# Side-chain replacements in a nanobody against a Peptoniphilus anti-sigma factor

Target, an anti-sigma factor from Peptoniphilus: MDTLKYQIPNDAKYFSTVRLMLSGILNILNRDIEEIEDLKMAVTETLNICHKLGEDDHIDLVFEIEEAKNIKIYVSEINEEKLDASEDLSLAKTIIDCLVDESHFDGNKFILSKKL

Starting nanobody, numbered sequentially rather than by an antibody scheme: EVQLLESGGGEVQPGGSLRLSCAASGFDLEDFILSWYRQAPGKQREWVSTIIFRGRTKYAESVKGRFTISRDNAKNTLYLQMSSLRAEDTAVYYCAAYDYVFGDGGGYIDYGNAYWGQGTLVTVKP

Backbone model:
């Protein structure tokens, strides 16, 4: 199991660095272009949720990689109640669910999972 | 300019079927995220189904297995095929289209400026 930790300011201009990091990870794991683009979009929508809710000045990401099994991406902090209260942002969560195998909250950490 | 026009609503007996259409003009459906919503009298608007690129779909639990969202890019039209209709499906049904906006942080969906149709009424008789 490999773990990568990354923190960015809560500012949209840094979201592309997360997309580049994720592309690098998924290329190492030899994933096809559609899998890469789906997960990049799911993470981008998650970052947009963080930005719109504006809970913290920074966004924390943890990538847990179990080769030939799964990748999990932990994004914090996202307030589930505030997310669910917003019609627009609850749709974002629905779209993320279309793009990954599973997603859920553990406290204020939002967890995205994709099989490898 | 973007316009959405729903049609196909009407009265139906329990267990019946209807096909709703949402004709789009001013944009190509293929480039948008498309949803159906519904609003029953006296209730909040409820998400029903979404279709995104490459034909991926998601459904509200209350309609899963009974409703099918689809699109026809050649006719620039979104569909909702409804079957096994129940009284609780009575509502005004709305289509919505969400643009994908590119910015400095990558792309995102502009949920706050979705384009909406005027709605079509579906009534399932007791």
């Amino acid at each position: 199991m490999d773990t990568l930790k990354y923190q960015i300011p809560n500012d949209a201009k840094y979201f592309s660095t997360v997309r580049l990091m994720l592309s690098g990870i998924l290329n190492i794991l030899n994933r096809d272009i559609e899998e890469i683009e789906d997960l990049k979009m799911a993470v981008t929508e998650t970052l947009n949720i963080c930005h719109k809710l504006g809970e913290d000045d920074h966004i924390d990401l943890v990538f847990e990689i179990e080769e030939a099994k799964n990748i999990k991406i932990y994004v914090s902090e996202i307030n589930e109640e505030k997310l669910d209260a917003s019609e627009d942002l609850s749709l974002a969560k629905t779209i993320i669910d279309c793009l990954v195998d599973e997603s859920h909250f553990d406290g204020n950490k939002f967890i995205l999972s994709k099989k490898l | 300019e973007v316009q959405l026009l729903e049609s196909g609503g009407g009265e139906v007996q329990p267990g019946g079927s209807l096909r709703l259409s949402c004709a789009a003009s001013g944009f190509d459906l293929e480039d948008f995220i498309l949803s159906w919503y519904r609003q029953a009298p006296g209730k909040q608007r409820e998400w029903v189904s979404t279709i995104i690129f490459r034909g991926r779909t998601k459904y509200a639990e209350s309609v899963k297995g009974r409703f099918t969202i689809s699109r026809d890019n050649a006719k620039n039209t979104l569909y909702l095929q409804m079957s096994s209709l129940r009284a609780e499906d009575t509502a005004v049904y709305y289509c919505a289209a969400y643009d994908y906006v590119f910015g400095d942080g990558g792309g995102y969906i502009d949920y706050g400026n979705a384009y909406w149709g005027q709605g079509t009424l579906v009534t399932v008789k007791p």

None of these binders was made or assayed; all structures and binding effects are predictions.

## CDR3 and target Arg19, Glu45 and Leu91

The first design, Gly105Trp, left predicted affinity about unchanged, so the starting nanobody remained the parent sequence. The glycine had only grazed the target around Arg19. Tryptophan gained a backbone hydrogen bond to that arginine, but binder Tyr108 lost contact with target Asn48, perhaps an even trade.

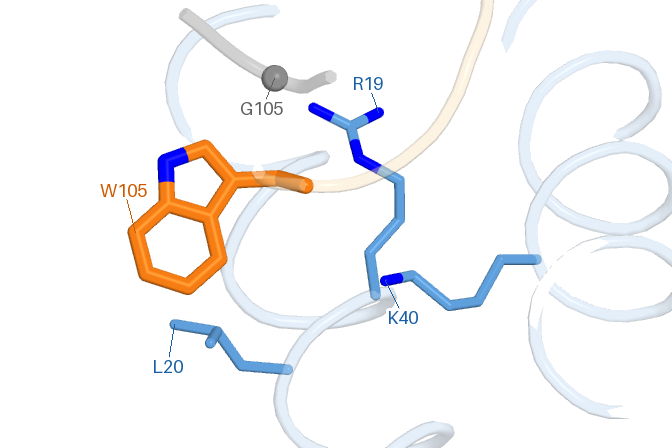
Gly105Trp near target Arg19, Leu20 and Lys40, with the old binder laid onto the new pose (old side chain gray, new orange, target residues blue). The close-ups each come from a single predicted structure, whose polar contacts are dashed; the text follows the consensus of the predictions, so the two can differ.

Ile109Val was expected to enhance affinity and was carried forward. Isoleucine had rested against target Glu45 and Ile95, whereas valine made a backbone hydrogen bond to Glu45; binder Tyr108 again left target Asn48. A side chain shorter by one carbon may have let the backbone approach the carboxylate.

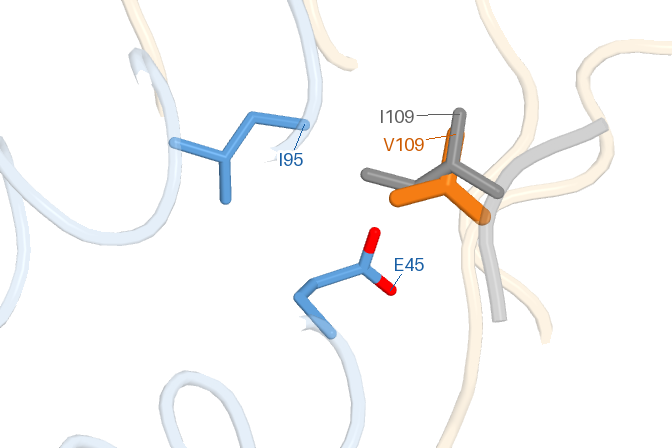
Ile109Val beside target Glu45 and Ile95.

Tyr98Phe was predicted to be harmful and was dropped. Both rings lay against target Leu91, but without the hydroxyl, contacts changed along CDR3. Binder Tyr111 lost target Asp88 and Ala92, while binder Gly106 and Tyr108 gained contacts at target Arg19, Ala12 and Phe15. Why this exchange was unfavorable is unclear.

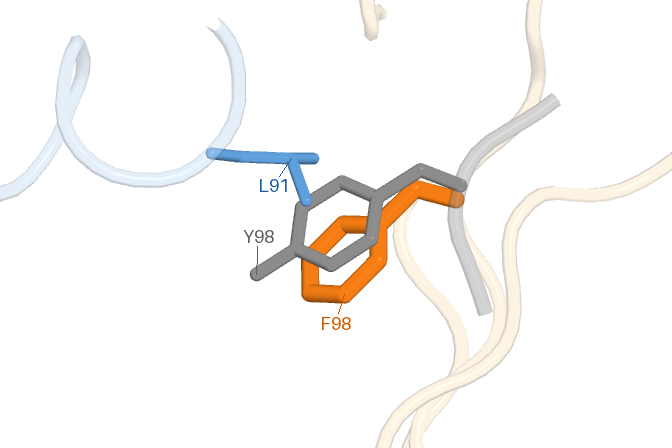
Tyr98Phe beside target Leu91.

## CDR2 and target Asp38, Asp97 and Cys98

Lys58Arg/Gly106Ala was predicted to be harmless but offered no gain, and the parent sequence stayed. Arginine kept the lysine's contacts with target Asp97 and Cys98, giving up Thr94 and adding a hydrogen bond to the Asp97 backbone. Alanine, like the glycine, only skimmed the target near Arg19.

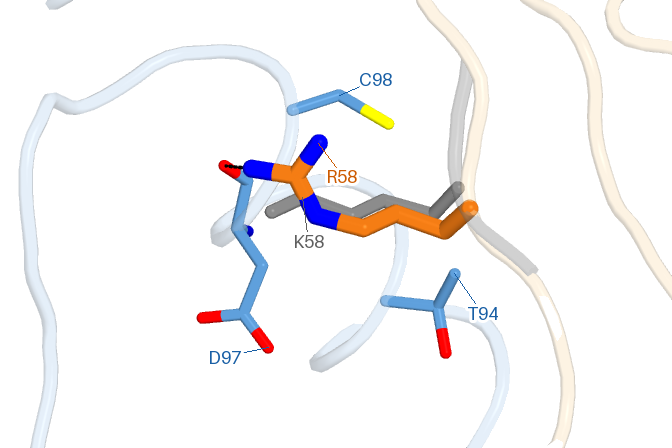
Lys58Arg with target Thr94, Asp97 and Cys98.

With Arg56Met, predicted affinity was about the same, and the replacement was not kept. Methionine still touched target Cys98 but could not form the salt bridge to Asp38. Two changes may have compensated: a positive charge near target Lys114 disappeared, and binder Arg54 gained a salt bridge to target Glu34.

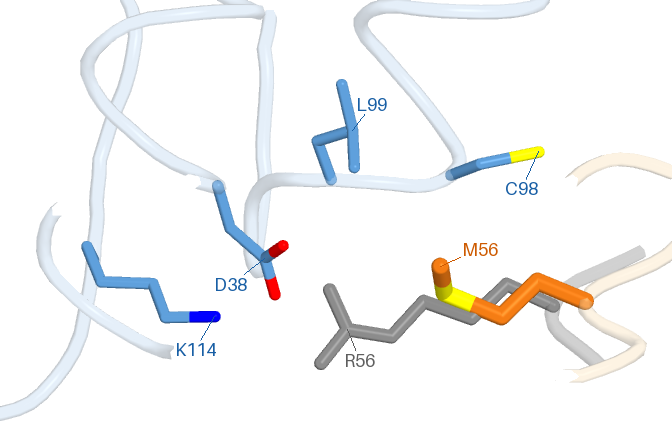
Arg56Met with target Asp38, Cys98, Leu99 and Lys114.

## CDR2 and CDR3 across the target helices

Phe53Val/Val109Glu was expected to be a much weaker binder and was discarded. The phenylalanine had covered target Met41, while the smaller valine found no lasting partner. Glu109 lost the backbone hydrogen bond to target Glu45, and the binder shifted. Lost hydrophobic contact or a new negative charge near Glu45 could each have contributed.

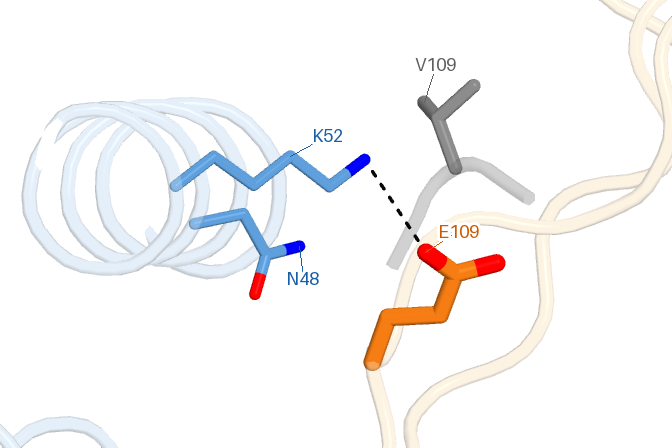
Val109Glu near target Asn48 and Lys52, with the old binder laid onto the new pose.

Predicted affinity decreased sharply with Arg54Gly/Tyr111Asp, which was also set aside. Glycine removed the arginine's salt bridge to target Asp38 and most of its contact with Glu34. Asp111 paired with target Lys52 in a shifted pose, but gave up the tyrosine's hydrogen bond to Glu45 and its contacts with Asp88, Leu91 and Ala92. The new ion pair apparently could not cover these losses.

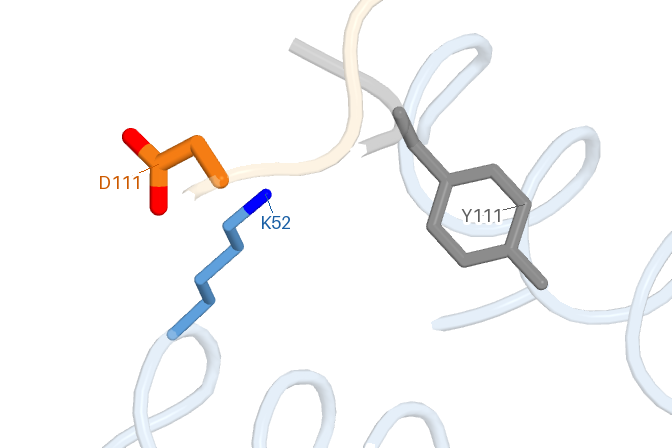
Tyr111Asp near target Lys52, with the old binder laid onto the new pose.

Ile52Ser/Tyr111Val was far less likely to bind, by the model, and was not retained. Ile52 had sat against a hydrophobic patch of target Ile95, Cys98 and Leu99, which the small, polar serine hardly reached. Val111 kept target Asp88 and Ala92 but lost Leu91 and the Glu45 hydrogen bond. Binder Arg56 also lost its salt bridge, and the cost could not be assigned to either replacement.

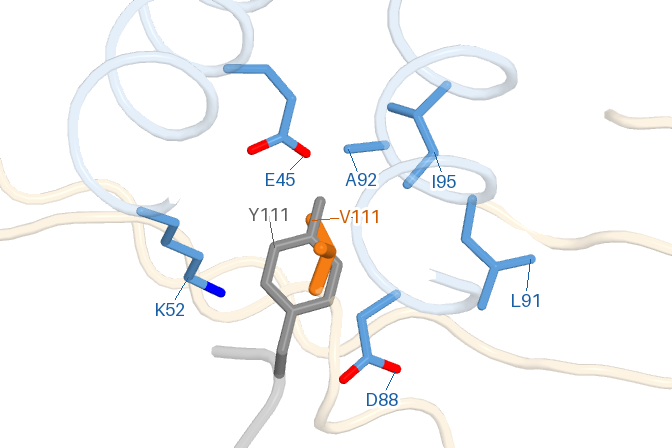
Tyr111Val with target Glu45, Asp88, Leu91 and Ala92.

Predicted affinity increased with Tyr98Arg/Gly106Ala, which became the parent sequence. Arginine kept the tyrosine's contact with target Leu91, added Ile95 and formed a salt bridge with Glu45. Its long aliphatic stem and charged tip plausibly suit a site where hydrophobic residues adjoin an acid. The pose shifted, bringing binder Phe53 to target Leu99 and moving binder Tyr111 from target Glu45 to Asn48 and His51. Ala106 still only brushed target Arg19, although no design tested the arginine without it.

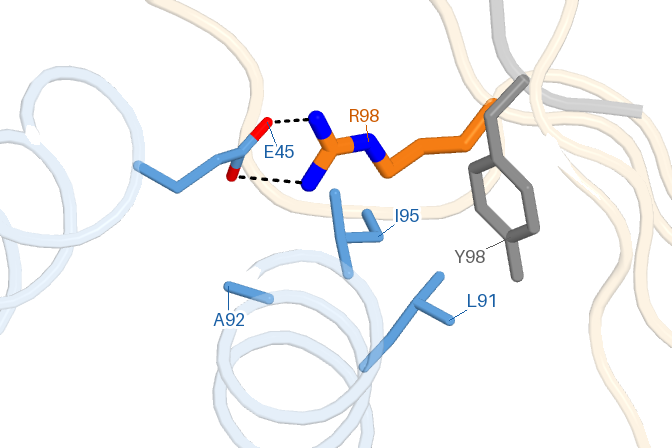
Tyr98Arg with target Glu45, Leu91, Ala92 and Ile95.

## The CDRs around target Met41, Leu91 and Ile95

Ser35Leu/Tyr100Phe was expected to reduce affinity and was dropped. Leucine pressed against target Leu91, which serine had scarcely reached, and Phe100 kept the tyrosine's contact with target Met41. However, the binder moved, separating its Ile52 from target Cys98 and breaking its Arg54 salt bridge to target Asp38. A local gain may have cost better contacts elsewhere.

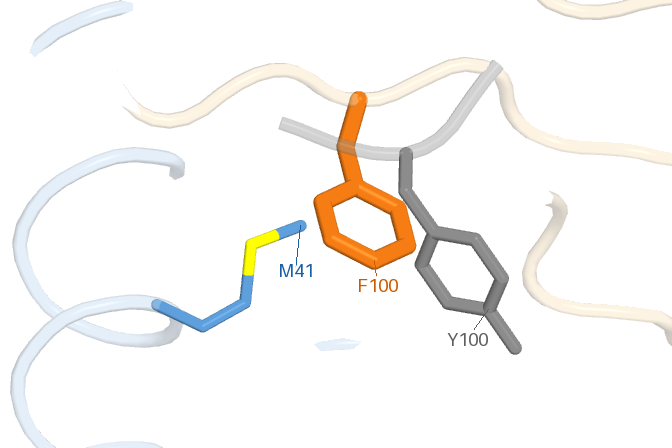
Tyr100Phe beside target Met41.

Arg98His/Gly107Thr was predicted to be very harmful, leaving the parent sequence in place. Histidine, shorter and mostly uncharged, kept target Leu91 but lost Ile95 and the Glu45 salt bridge. Thr107 made only glancing contacts where glycine had no steady ones. In the shifted pose, framework Arg45 also lost its salt bridge to target Glu87.

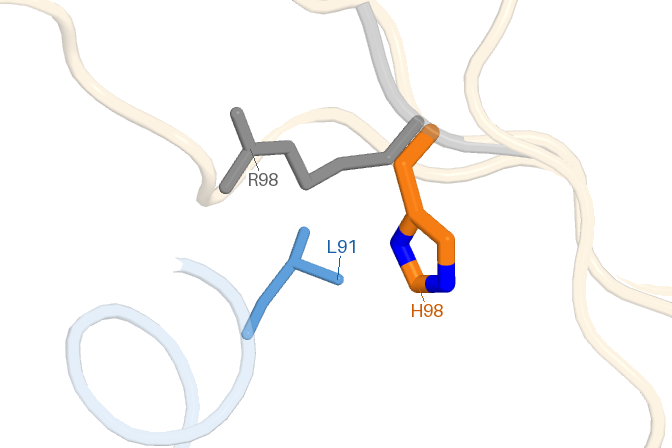
Arg98His beside target Leu91, with the old binder laid onto the new pose.

By the model, Thr50Gln/Arg54Met was much less likely to bind, and it was discarded. In the parent sequence, Thr50 touched target Leu91, while Arg54 lay along target Glu34 and paired with Asp38. Methionine cannot form that salt bridge, but the design could not be placed reliably on the target, so its contacts are unknown.

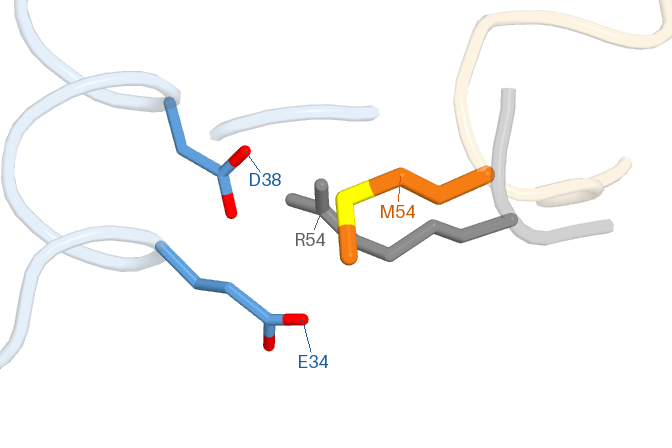
Arg54Met near target Glu34 and Asp38, with the variant laid onto the earlier design's pose.

Ile33Pro/Tyr100Val was expected to reduce affinity greatly and was not kept. Proline preserved the contact with target Ile95, and valine kept target Met41 while adding Glu45, so the local contacts do not explain the result. The pose shifted, perhaps through altered loop shape, and binder Phe53 and Lys58 lost target Leu99 and Thr94, respectively.

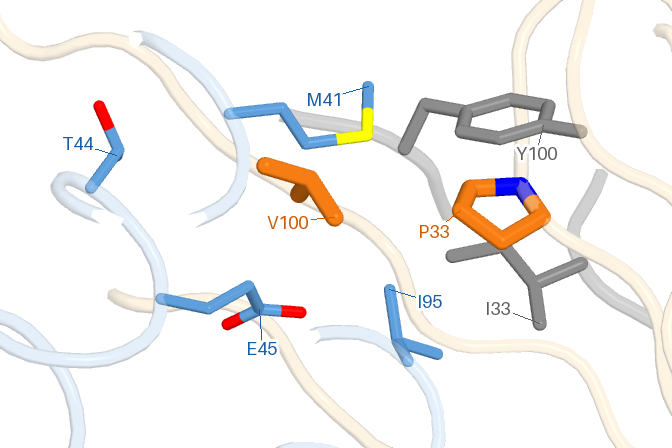
Ile33Pro/Tyr100Val with target Met41, Thr44, Glu45 and Ile95.

## CDR2 and the glycine-rich stretch of CDR3

Lys58Arg alone was predicted to be harmless, without enough benefit to be adopted. Arginine kept the contacts with target Thr94, Asp97 and Cys98 and again hydrogen-bonded to the Asp97 backbone. Either long, basic side chain seemed to serve here.

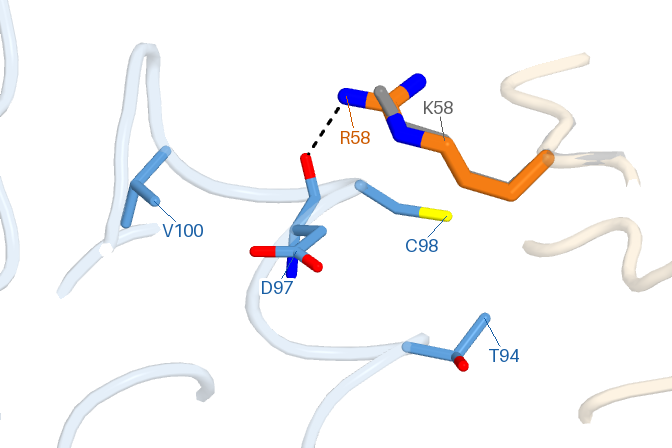
Lys58Arg with target Thr94, Asp97, Cys98 and Val100.

Arg54Asn/Arg56Tyr was expected to be a far weaker binder and was set aside. Both arginines had formed salt bridges with target Asp38. Asparagine offered it only a hydrogen bond, and tyrosine kept just the contact with target Cys98. Since Arg56Met had been tolerated in an earlier parent sequence, this acidic patch may need at least one positive partner.

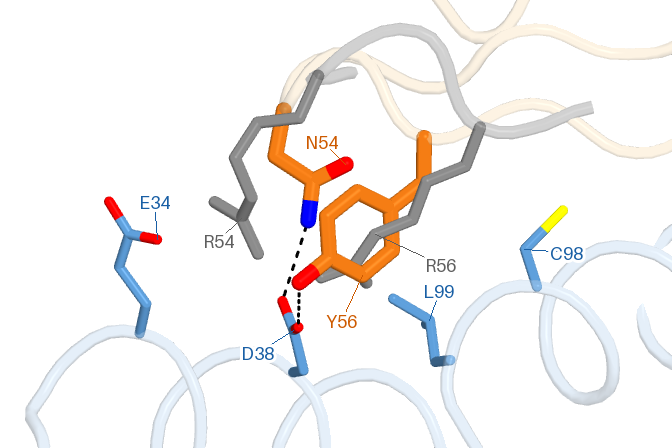
Arg54Asn/Arg56Tyr with target Glu34, Asp38, Cys98 and Leu99.

Gly107Thr alone made little difference to predicted affinity and was not carried forward. Threonine lightly touched target Ala12 and Lys13, binder Asp104 gained a salt bridge to target Lys40, and binder Ala106 gained a backbone hydrogen bond to target Arg19. The neutral outcome suggests that the histidine was mainly responsible for the loss with Arg98His/Gly107Thr.

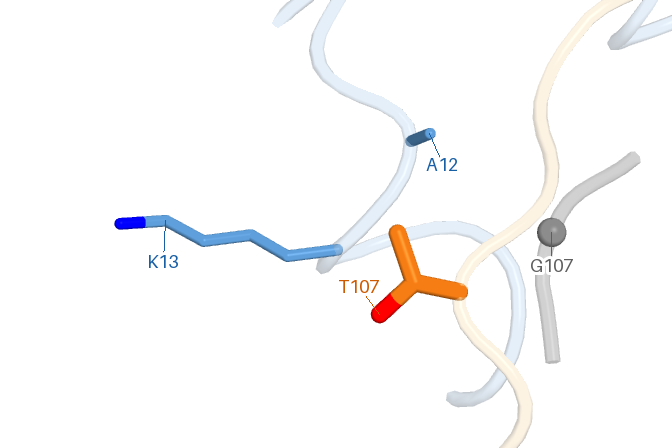
Gly107Thr near target Ala12 and Lys13.

With Thr50Asp, predicted affinity decreased steeply, and the parent sequence was retained. Threonine had contacted target Leu91, while the new design gave no reliable binding geometry. Burying a carboxylate against a hydrophobic surface is costly and is a plausible cause.

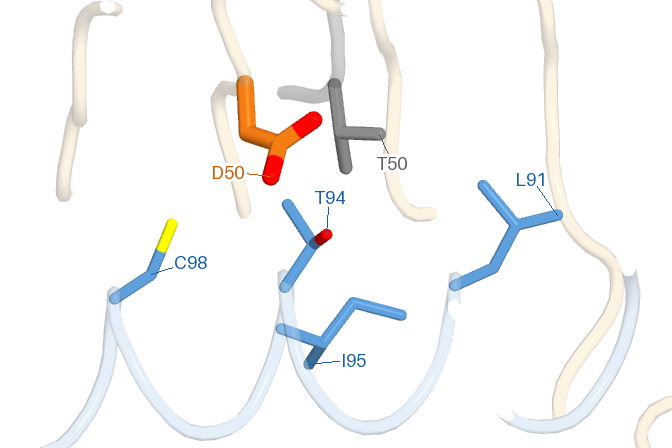
Thr50Asp near target Leu91, Thr94, Ile95 and Cys98.

## The whole interface

The best design combined Tyr98Arg/Gly106Ala/Ile109Val and was expected to be a much stronger binder than the starting nanobody, with a confidently modelled interface.

Its sequence: EVQLLESGGGEVQPGGSLRLSCAASGFDLEDFILSWYRQAPGKQREWVSTIIFRGRTKYAESVKGRFTISRDNAKNTLYLQMSSLRAEDTAVYYCAARDYVFGDGAGYVDYGNAYWGQGTLVTVKP

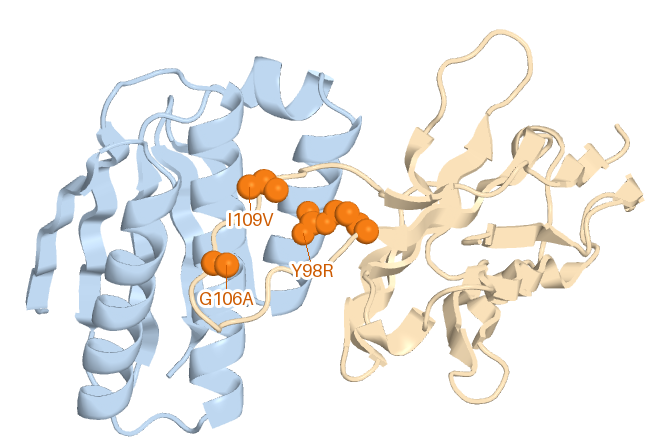
The final complex, with the target pale blue, the binder pale orange and side chains that differ from the start as orange spheres.

The predictions favor a binder that covers the target's hydrophobic helical surface and meets the neighboring acids with positive charges. Binder Arg98 paired with target Glu45, Arg54 and Arg56 with target Asp38, and framework Arg45 with target Glu87. Of these positions, 56 tolerated methionine in an earlier parent sequence.

For the nonpolar surface, they favor binder Ile33 against target Ile95, Ile52 against target Cys98 and Leu99, and aromatic Phe53 and Tyr100 against target Met41. Elsewhere on the binder, they favor a small, uncharged threonine at 50, lysine or arginine at 58, valine over isoleucine at 109, and tyrosine at 111. Larger side chains at 105 and 107 brought no predicted gain.

The predictions argue against an acid at binder position 50 and against phenylalanine or histidine at 98. With less certainty, because these replacements came in pairs, they also argue against acids at 109 or 111, removing the charge at 54, and shrinking the side chains at 52, 53, 100 or 111.